The target is an ABM domain-containing protein from the Asgard group.

Target sequence: MDSCKKDNSFVVMLKWDTMEEAHDKIKQKCILIQNVGNLLEKYQFGKTIVSYYRTGKLLLTEVDHIESILSKLFS

Starting antibody Fv, numbered sequentially along each chain: VH: QVQLQQSGSELVRPGASVKLSCKASGYTFTDYNYHWVKQRPGQGLEWIGTINLSPDYAYYDEKFKNKATLTVDTSSSTAFMQLSSLTSEDSAVYFCTRNGLPKPRYQTFAYWGQGTLVTVSA VL: QAVVTQESALTTSPGETVTLTCRSSTGAVADGHFANWVQEKPDHFFTGLIGDTNNRFPGVPARFSGSLIGHKAALTITGAQTEDESVYFCALQYNVVRVFGGGTKLTVL

Structure prediction before any mutation:
């Protein structure tokens, strides 16, 4: 799982073989707040917004501490 | 069978605090999120807030963020709401409610407790 | 601040089809509002009917259906029964916030 910082946001690219498990954990731990057809799901996780793209891209915005958020989300 | 059993009626004075409980049974407590809803006589429903578990994150309507505090005790499968600095405007029936599906955690009001009447009287 | 508006009262008869609506002050109601329908029976007995616009919760009779119609969320009761006389609330989600409508009192005569 790769990430980079961009304007208080982080992009994480999921590998194809972990996408389903990651998606399941996001659905399990977050509150779905927006769903744009087959393209994108947005979730609330504390202050952080987690955007799950159908392509396996995650965009995390409003992030205080990326390693802490990823640990809570995927542990 | 899903059950949400709420604590009994409260008669309290202005300025006091009260802690309401909502005990869950019949399912895995931590698979869901829990909502609190206010109903005043002759009035509609107001969403107060939601607590999402593991980790515990509480979300509030702006008008309740300095009034209500949502917590859970997973060992007793119980959700709590504390109301502080009570005034007559806080006299209402308060409901706990749970979402209908475990994932995704939609903020839906599928299963409801029986409600707790809070009366704030001088 | 979003305001969610419902008909204050509707009257129907057993066997008829009735549709309750749920309007958002912010514009058209869409899938992203995750419309939710709740039934209130006497003595504050609340039961969820439908979430995510059209998903019936377990145990809810098939005569209840949810949809989006004319920029509103809709609850349709196909073949109304006398026990359907109740108050029906909708709720719309705006990001993490939920807003209830004022409720529709349905009378079945």
């Amino acid at each position: 799982m790769d990430s980079c910082k961009k304007d208080n946001s982080f992009v994480v690219m999921l590998k194809w073989d972990t996408m389903e498990e990651a998606h399941d954990k996001i659905k399990q731990k977050c509150i779905l707040i927006q769903n744009v057809g087959n393209l994108l799901e947005k979730y609330q996780f504390g202050k952080t917004i987690v955007s799950y793209y159908r392509t396996g891209k995650l965009l995390l915005t409003e992030v205080d501490h990326i390693e802490s958020i990823l640990s809570k989300l995927f542990s | 069978q899903v059950q949400l059993q709420q604590s009994g009626s409260e008669l309290v004075r202005p300025g006091a605090s009260v802690k309401l409980s909502c005990k869950a049974s019949g399912y895995t407590f931590t698979d869901y999120n829990y909502h609190w809803v206010k109903q005043r006589p002759g009035q509609g429903l107001e969403w107060i807030g939601t607590i999402n578990l593991s980790p515990d994150y509480a979300y509030y309507d702006e008008k309740f963020k300095n009034k209500a505090t949502l917590t859970v005790d997973t060992s007793s499968s119980t959700a709590f709401m504390q109301l502080s600095s009570l005034t007559s405007e806080d006299s209402a029936v308060y409901f706990c409610t749970r979402n209908g599906l475990p994932k995704p955690r939609y903020q839906t009001f599928a299963y409801w407790g029986q409600g707790t009447l809070v009366t704030v009287s001088a | 601040q979003a305001v969610v508006t419902q008909e204050s009262a509707l009257t129907t008869s057993p066997g008829e089809t009735v549709t309750l609506t749920c309007r958002s002050s912010t514009g058209a109601v869409a899938d992203g509002h995750f419309a939710n329908w709740v039934q209130e029976k006497p003595d504050h007995f609340f039961t969820g009917l439908i979430g995510d616009t059209n998903n019936r919760f377990p145990g809810v009779p098939a005569r209840f259906s949810g949809s989006l119609i004319g920029h509103k969320a809709a609850l349709t009761i196909t073949g109304a029964q006398t026990e359907d006389e109740s108050v029906y609330f909708c709720a719309l989600q705006y990001n993490v916030v939920r807003v209830f409508g004022g409720g529709t009192k349905l009378t079945v005569l």

Every structure and outcome here comes from computation, with nothing measured by experiment.

## Trial 1: Positions 54 and 106

We begin with heavy-chain Ser54Leu and Tyr106Arg. The serine grazes target Lys29, and the tyrosine rests against target Leu32. Predicted binding is weaker, so the starting design remains our incumbent, the best so far.

Arg106 finds no lasting partner, Leu54 only brushes the target, and heavy-chain Asn52 loses its hydrogen bond. A charged group may be a poor replacement for a ring beside leucine.

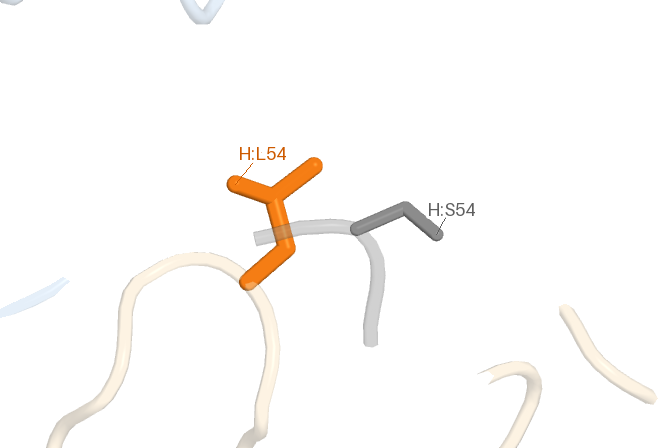
Heavy-chain Ser54Leu, with the old side chain gray and the new one orange; target residues, blue in close-ups, are too distant to appear here. Dashes in these pictures mark polar contacts in a single prediction; the description keeps to bonds found in a majority of the models.

## Trial 2: Two basic residues

Next come heavy-chain Lys103Tyr and Arg105Gln. The lysine lies against target Lys27 and Gln28, while the arginine touches Gln28 and hydrogen-bonds to its backbone. The modelled interface deteriorates sharply.

Both replacements merely skim the target, suggesting that CDR-H3 has lost much of its hold on this helix.

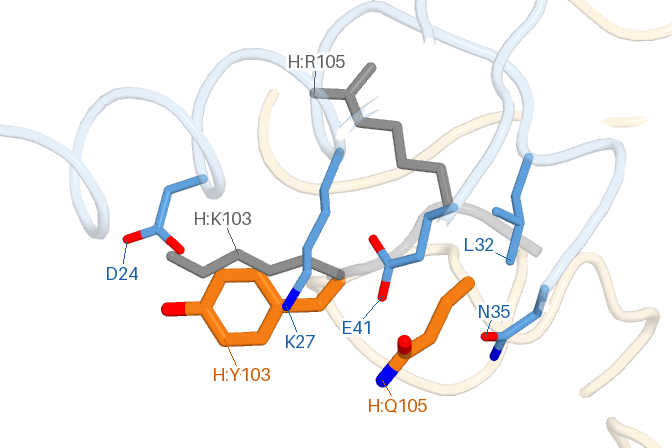
Heavy-chain Lys103Tyr and Arg105Gln in the new pose, near target Lys27 and Leu32.

## Trial 3: Aspartate and proline

Now take heavy-chain Asn33Asp and Arg105Pro. The asparagine scarcely reaches target Ile31, and the arginine holds target Gln28. This pair underperforms the incumbent in silico.

Asp33 stays peripheral, Pro105 makes no stable contact, and heavy-chain Gln107 leaves target Ile31. The lost contacts plausibly account for the decline.

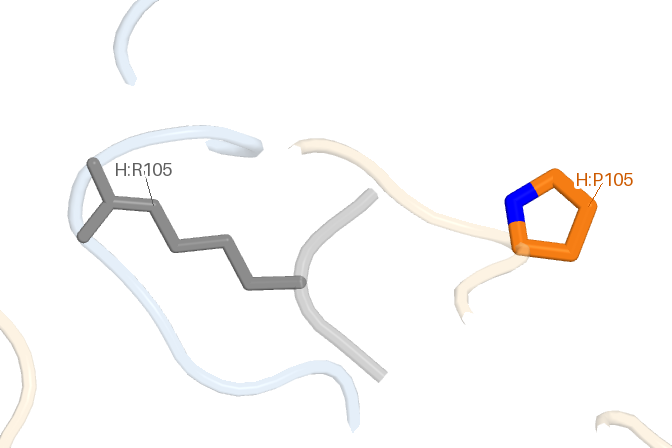
Heavy-chain Arg105Pro in the new pose, with no target residue near enough to draw.

## Trial 4: Two tyrosines

Here we have heavy-chain Tyr59His and Tyr106Asn. Tyr59 covers target Ile31, Gln44 and Gly46, hydrogen-bonding to the glycine's backbone, and Tyr106 meets target Leu32. The variant is predicted to bind far worse.

It cannot be placed reliably on the target, so its contacts are unknown. Smaller polar residues probably cover this surface less well.

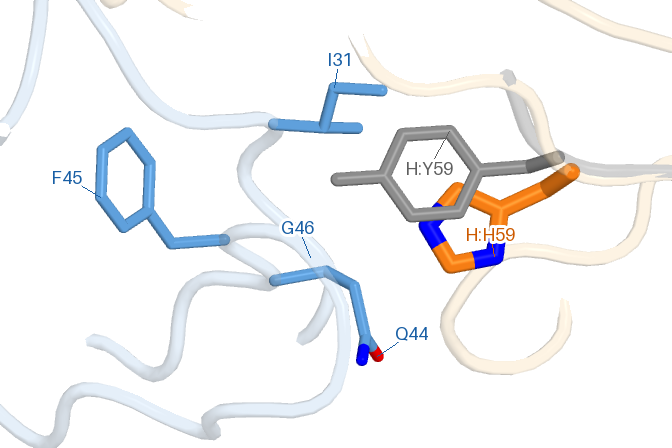
Heavy-chain Tyr59His laid onto the incumbent's pose, beside target Ile31, Gln44, Phe45 and Gly46.

## Trial 5: Positions 57 and 104

Heavy-chain Tyr57Phe removes a hydroxyl from the ring touching target Phe45 and Gly46. Heavy-chain Pro104Ser replaces a proline lying against target Lys27 and Leu32. Predicted binding is much weaker.

Phe57 keeps both contacts, but Ser104 has no settled partner, and light-chain Phe34 lets go of target Ile33 and Gln34. In this setting, losing the proline may disturb how the loops sit.

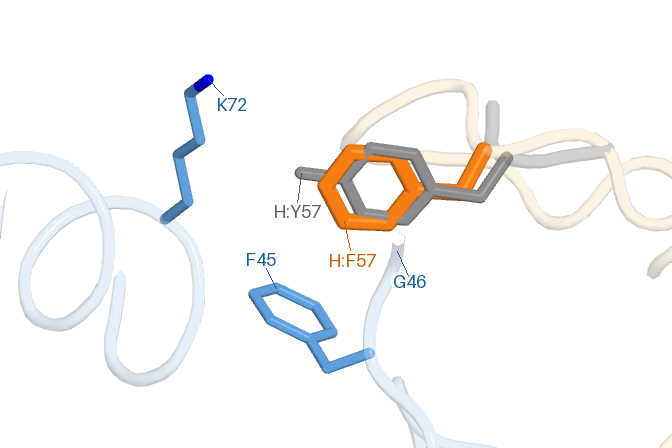
Heavy-chain Tyr57Phe with target Phe45, Gly46 and Lys72.

## Trial 6: The light-chain loops

Turn to light-chain Phe34Tyr and Asn95Gly. The phenylalanine spans target Leu32 through Asn35, while the asparagine just brushes target Ile33. Together they are predicted to impair binding severely.

No trustworthy pose emerges. An added hydroxyl could be costly against nonpolar residues, and glycine could loosen its loop, but we have no contacts to check.

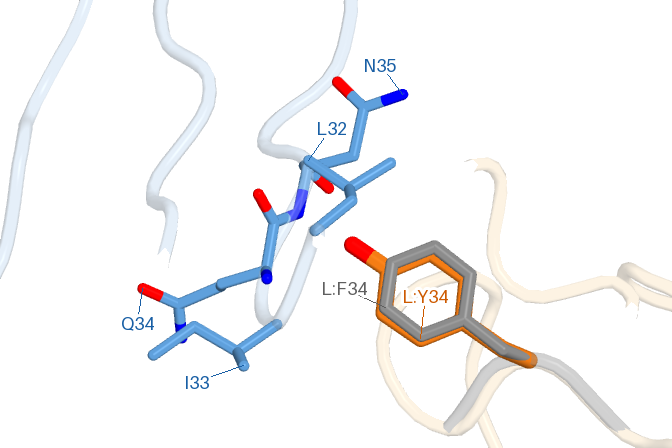
Light-chain Phe34Tyr laid onto the incumbent's pose, beside target Leu32 through Asn35.

## Trial 7: An aromatic on each chain

Light-chain Phe34Tyr returns with heavy-chain Tyr57Leu. The old rings touch the target's Leu32 to Asn35 stretch and its Phe45 and Gly46, respectively. In silico, the variant underperforms by a wide margin.

Leu57 preserves its position's contacts, whereas Tyr34 only grazes target Leu32, and heavy-chain Asn52 and Gln107 slip off target Ile31. Suspicion falls on the hydroxyl, although this trial does not isolate it.

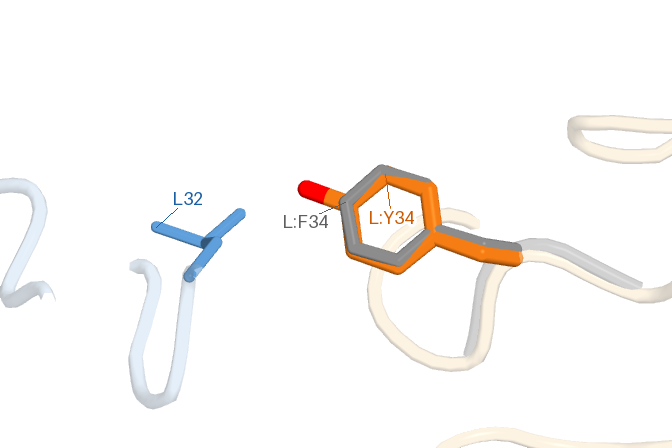
Light-chain Phe34Tyr in the new pose, with target Leu32.

## Trial 8: Positions 52 and 102

Consider heavy-chain Asn52Arg and Pro102Val. The asparagine hydrogen-bonds to the backbone of target Lys29 and touches target Ile31. The proline hardly reaches target Lys27. The modelled interface deteriorates greatly.

The pose is too uncertain to interpret, though arginine may be too long for the space asparagine occupies.

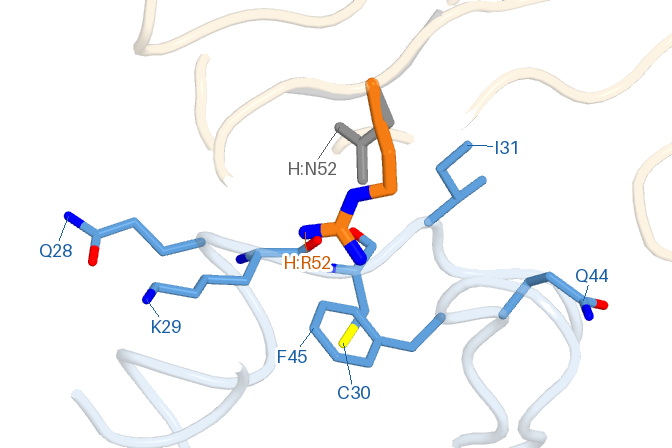
Heavy-chain Asn52Arg laid onto the incumbent's pose, near target Lys29, Ile31, Gln44 and Phe45.

## Trial 9: Position 55 on both chains

Heavy-chain Pro55Ala trims a residue touching target Phe45, and light-chain Asn55Lys changes one with no regular target contact. Predicted binding is stronger, and both substitutions enter the incumbent.

Ala55 still meets Phe45, while Lys55 remains unengaged. Heavy-chain Ser54 settles against target Lys29, and heavy-chain Tyr57 trades target Phe45 for Lys47, though some packing elsewhere disappears. Removing proline may let CDR-H2 adjust, but the contacts give no clear explanation.

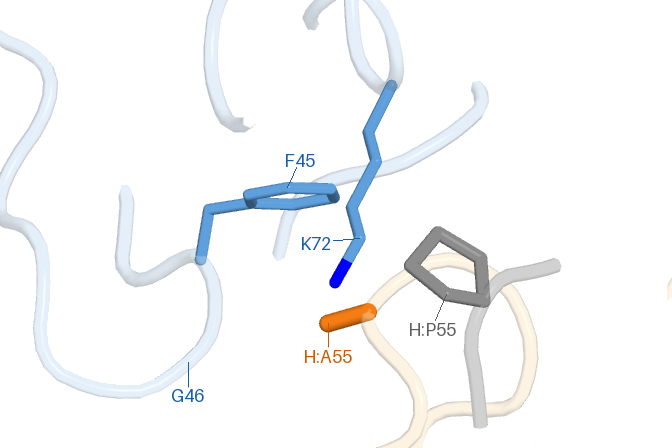
Heavy-chain Pro55Ala with target Phe45, Gly46 and Lys72.

## Trial 10: Leucine and glutamine

On that background come heavy-chain Ser54Leu and Arg105Gln. The serine now touches target Lys29, and the arginine target Leu32. This combination is predicted to bind much worse.

Leu54 reaches target Lys29, Phe45 and Lys72, and Gln105 hydrogen-bonds to the target backbone. But the pose shifts, heavy-chain Asn52 loses its hydrogen bond, and light-chain Phe34 leaves target Leu32 and Ile33. The new contacts apparently cannot repay those losses.

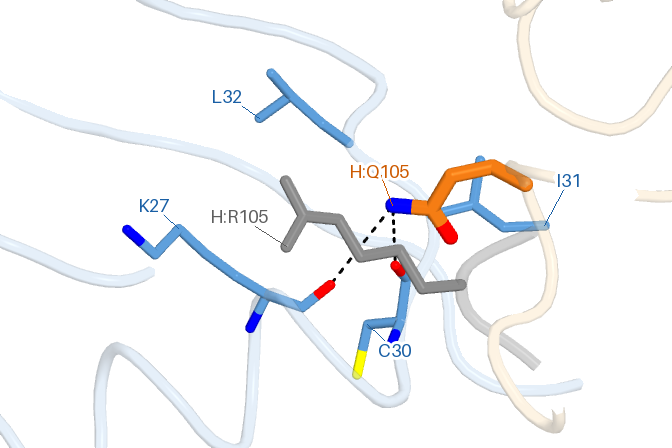
Heavy-chain Arg105Gln in the new pose, with target Lys27, Cys30, Ile31 and Leu32.

## Trial 11: Two arginines

Now pair heavy-chain Arg105Gln with light-chain Arg98Trp. The first arginine leans on target Leu32, and the second has no consistent target contact. The modelled interface improves, so we carry both forward.

Gln105 lies against target Lys27 and Leu32, and its backbone hydrogen-bonds to those of target Cys30 and Leu32. That pairing seems suited to an exposed strand. Since Arg105Gln fares badly with its earlier partners, Trp98 may help indirectly, despite making no lasting target contact.

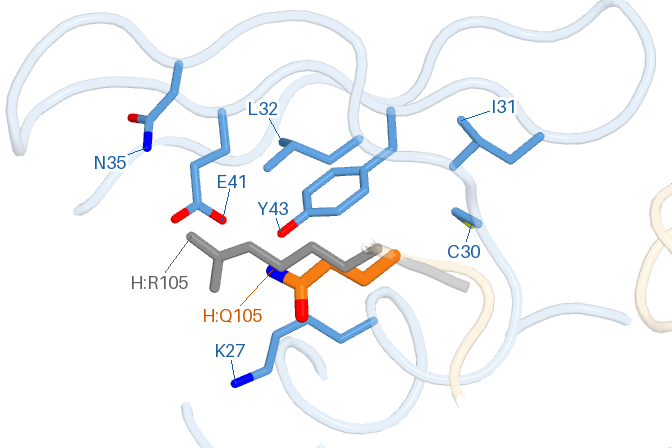
Heavy-chain Arg105Gln near target Lys27, Cys30, Leu32 and Tyr43.

## Trial 12: Tyrosine and lysine

Light-chain Phe34Tyr and Asn95Lys alter the ring covering target Leu32 and Ile33, and a residue at the fringe of Ile33. Predicted binding becomes far weaker.

Lys95 gains packing against Ile33, but Tyr34 retains only a glancing contact, and heavy-chain Tyr106 leaves target Leu32. Again, this hydrophobic patch appears to resist a hydroxyl.

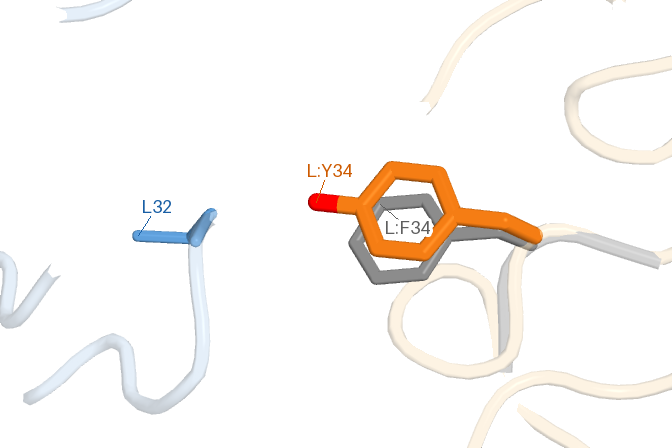
Light-chain Phe34Tyr beside target Leu32 in the new pose.

## Trial 13: Glutamine and serine

Heavy-chain Asn52Gln lengthens the amide bonded to the backbone of target Lys29. Heavy-chain Pro104Ser replaces a proline now against target Gln28, Lys29 and Cys30. The pair outperforms the incumbent in silico, and both are kept.

Gln52 hydrogen-bonds to the target backbone at Lys29, Gln44 and Gly46, and contacts target Ile31 and Phe45. Heavy-chain Ser54 and Gln105 gain hydrogen bonds to target Lys29 and Tyr43, respectively, while Ser104 touches little. One extra methylene plausibly lets the amide bridge two target segments, though serine may contribute through loop shape.

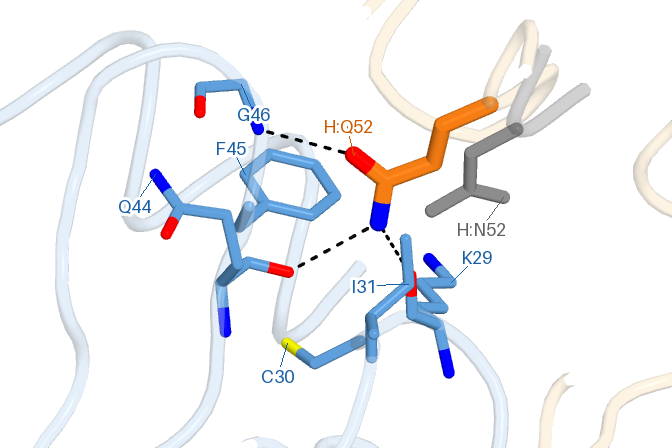
Heavy-chain Asn52Gln with target Lys29 through Ile31 and Gln44 through Gly46.

## Trial 14: Glycine and proline

What about heavy-chain Lys103Gly and Gln105Pro? The lysine touches target Gln28, and the glutamine both contacts and hydrogen-bonds to target Lys27, Leu32 and Tyr43. Predicted binding is essentially unchanged, and the incumbent stays.

Gly103 touches little, but Pro105 retains all three packing partners and the backbone bond to Leu32. Fit and backbone placement may matter more here than the side-chain amide.

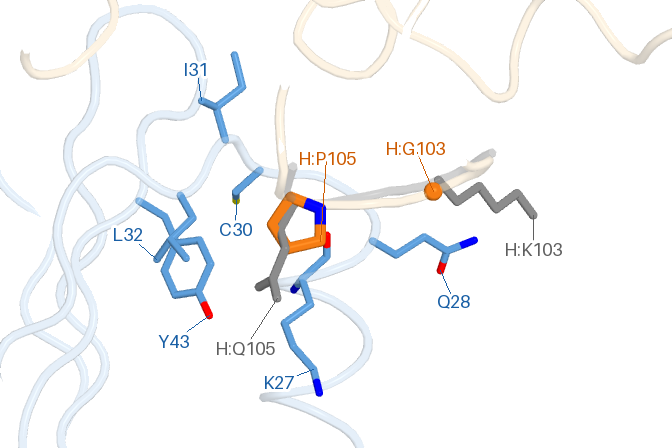
Heavy-chain Lys103Gly and Gln105Pro near target Lys27, Gln28, Leu32 and Tyr43.

## Trial 15: Two tryptophans

Heavy-chain Lys103Trp enlarges a residue touching target Gln28, and light-chain Phe34Trp enlarges the ring on target Leu32 and Ile33. The substitutions are predicted to impair binding greatly.

Trp103 meets target Gln28 and Lys29, but Trp34 keeps only Leu32, and heavy-chain Gln105 loses both backbone bonds. Added bulk at either site may pry CDR-H3 from the strand.

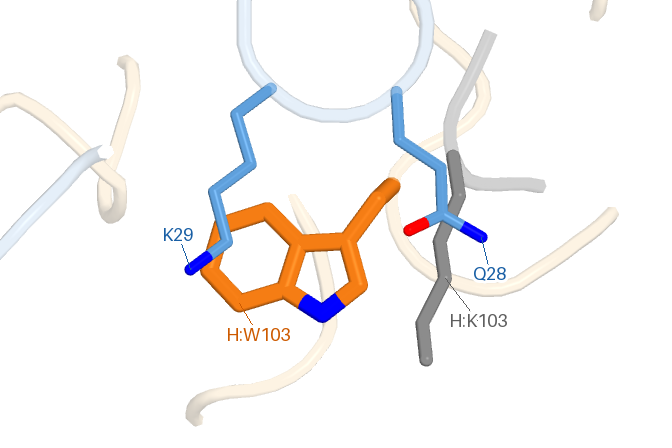
Heavy-chain Lys103Trp with target Gln28 and Lys29.

## Trial 16: Within CDR-H2

Heavy-chain Gln52Met removes the amide bonded to three target backbone sites, and heavy-chain Tyr57Asn removes the ring on target Gly46 and Lys47. The design is predicted to bind worse.

Met52 nestles against target Cys30 and Ile31 without hydrogen bonds, Asn57 makes scant contact, and heavy-chain Ser54 releases target Lys29. Nonpolar packing seems unable to replace the polar network.

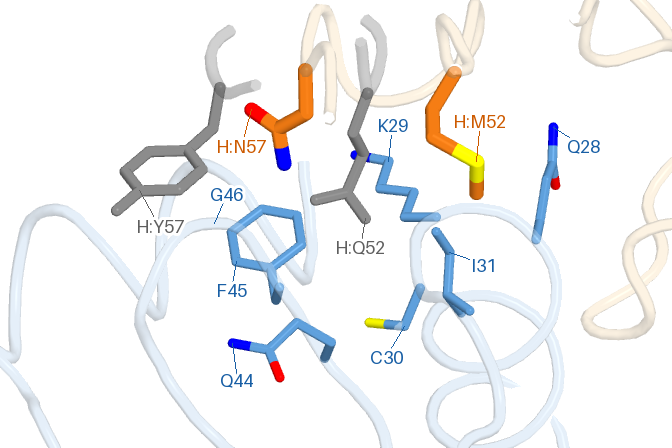
Heavy-chain Gln52Met and Tyr57Asn with target Gln28 through Ile31 and Gln44 through Gly46.

## Trial 17: Positions 104 and 95

Next are heavy-chain Ser104Gly and light-chain Asn95Lys. The serine skims target Lys27, Gln28 and Cys30, and the asparagine target Ile33. The modelled interface deteriorates.

Both replacements stay marginal, but heavy-chain Lys103 loses target Gln28, and heavy-chain Gln105 loses target Lys27. Glycine's flexibility may unsettle its neighbours.

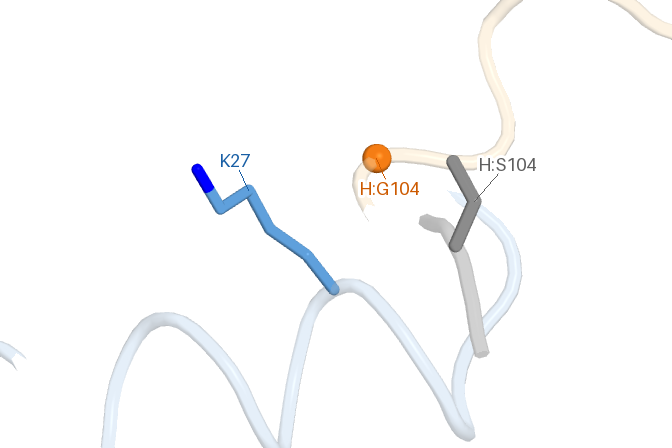
Heavy-chain Ser104Gly in the new pose, with target Lys27.

## Trial 18: From amides to arginines

Heavy-chain Gln52Arg replaces the bridge between target Lys29, Gln44 and Gly46, and light-chain Asn95Arg replaces a faint contact with target Ile33. The variant heavily underperforms in silico.

Arg52 bonds to the target backbone at Gln28, Lys29 and Cys30, heavy-chain Ser54 switches to target Gln28, and Arg95 stays peripheral. Bonding along one segment appears less useful than linking two.

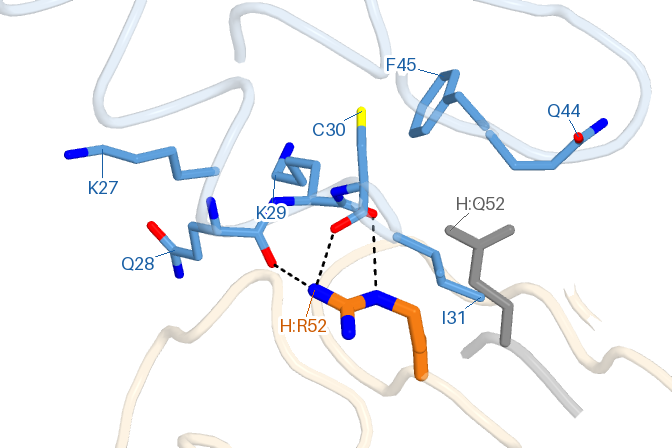
Heavy-chain Gln52Arg with target Lys27 through Ile31, Gln44 and Phe45.

## What the predictions favor

The best design comes from trial 13 and is predicted to bind far better than the start, with a confidently modelled interface. It carries heavy-chain Asn52Gln, Pro55Ala, Pro104Ser and Arg105Gln, plus light-chain Asn55Lys and Arg98Trp.

Final sequence: VH: QVQLQQSGSELVRPGASVKLSCKASGYTFTDYNYHWVKQRPGQGLEWIGTIQLSADYAYYDEKFKNKATLTVDTSSSTAFMQLSSLTSEDSAVYFCTRNGLPKSQYQTFAYWGQGTLVTVSA VL: QAVVTQESALTTSPGETVTLTCRSSTGAVADGHFANWVQEKPDHFFTGLIGDTNKRFPGVPARFSGSLIGHKAALTITGAQTEDESVYFCALQYNVVWVFGGGTKLTVL

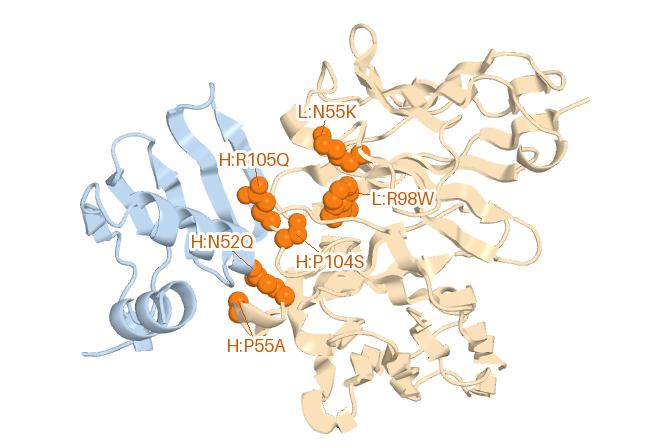
The final complex, with the target pale blue, the binder pale orange and side chains changed from the start as orange spheres.

Because substitutions always come in pairs, individual preferences are inferences. The predictions favor a binder that hydrogen-bonds to the target's exposed backbone. Heavy-chain 52 suits a glutamine linking target Lys29 to Gln44 and Gly46, supported by small residues at heavy-chain 54 and 55. Heavy-chain 105 should pair its backbone with target Leu32, as glutamine or proline can in a suitable loop.

Around those bonds, the predictions favor aromatic cover: light-chain Phe34 on target Leu32 and Ile33, heavy-chain Tyr106 on target Leu32, and heavy-chain Tyr57 and Tyr59 around target Gly46. They argue against shrinking those tyrosines, adding a hydroxyl or bulk at light-chain 34, and replacing light-chain Asn95. Among heavy-chain positions, they also disfavor arginine or methionine at 52, leucine at 54, large aromatics at 103 and glycine at 104.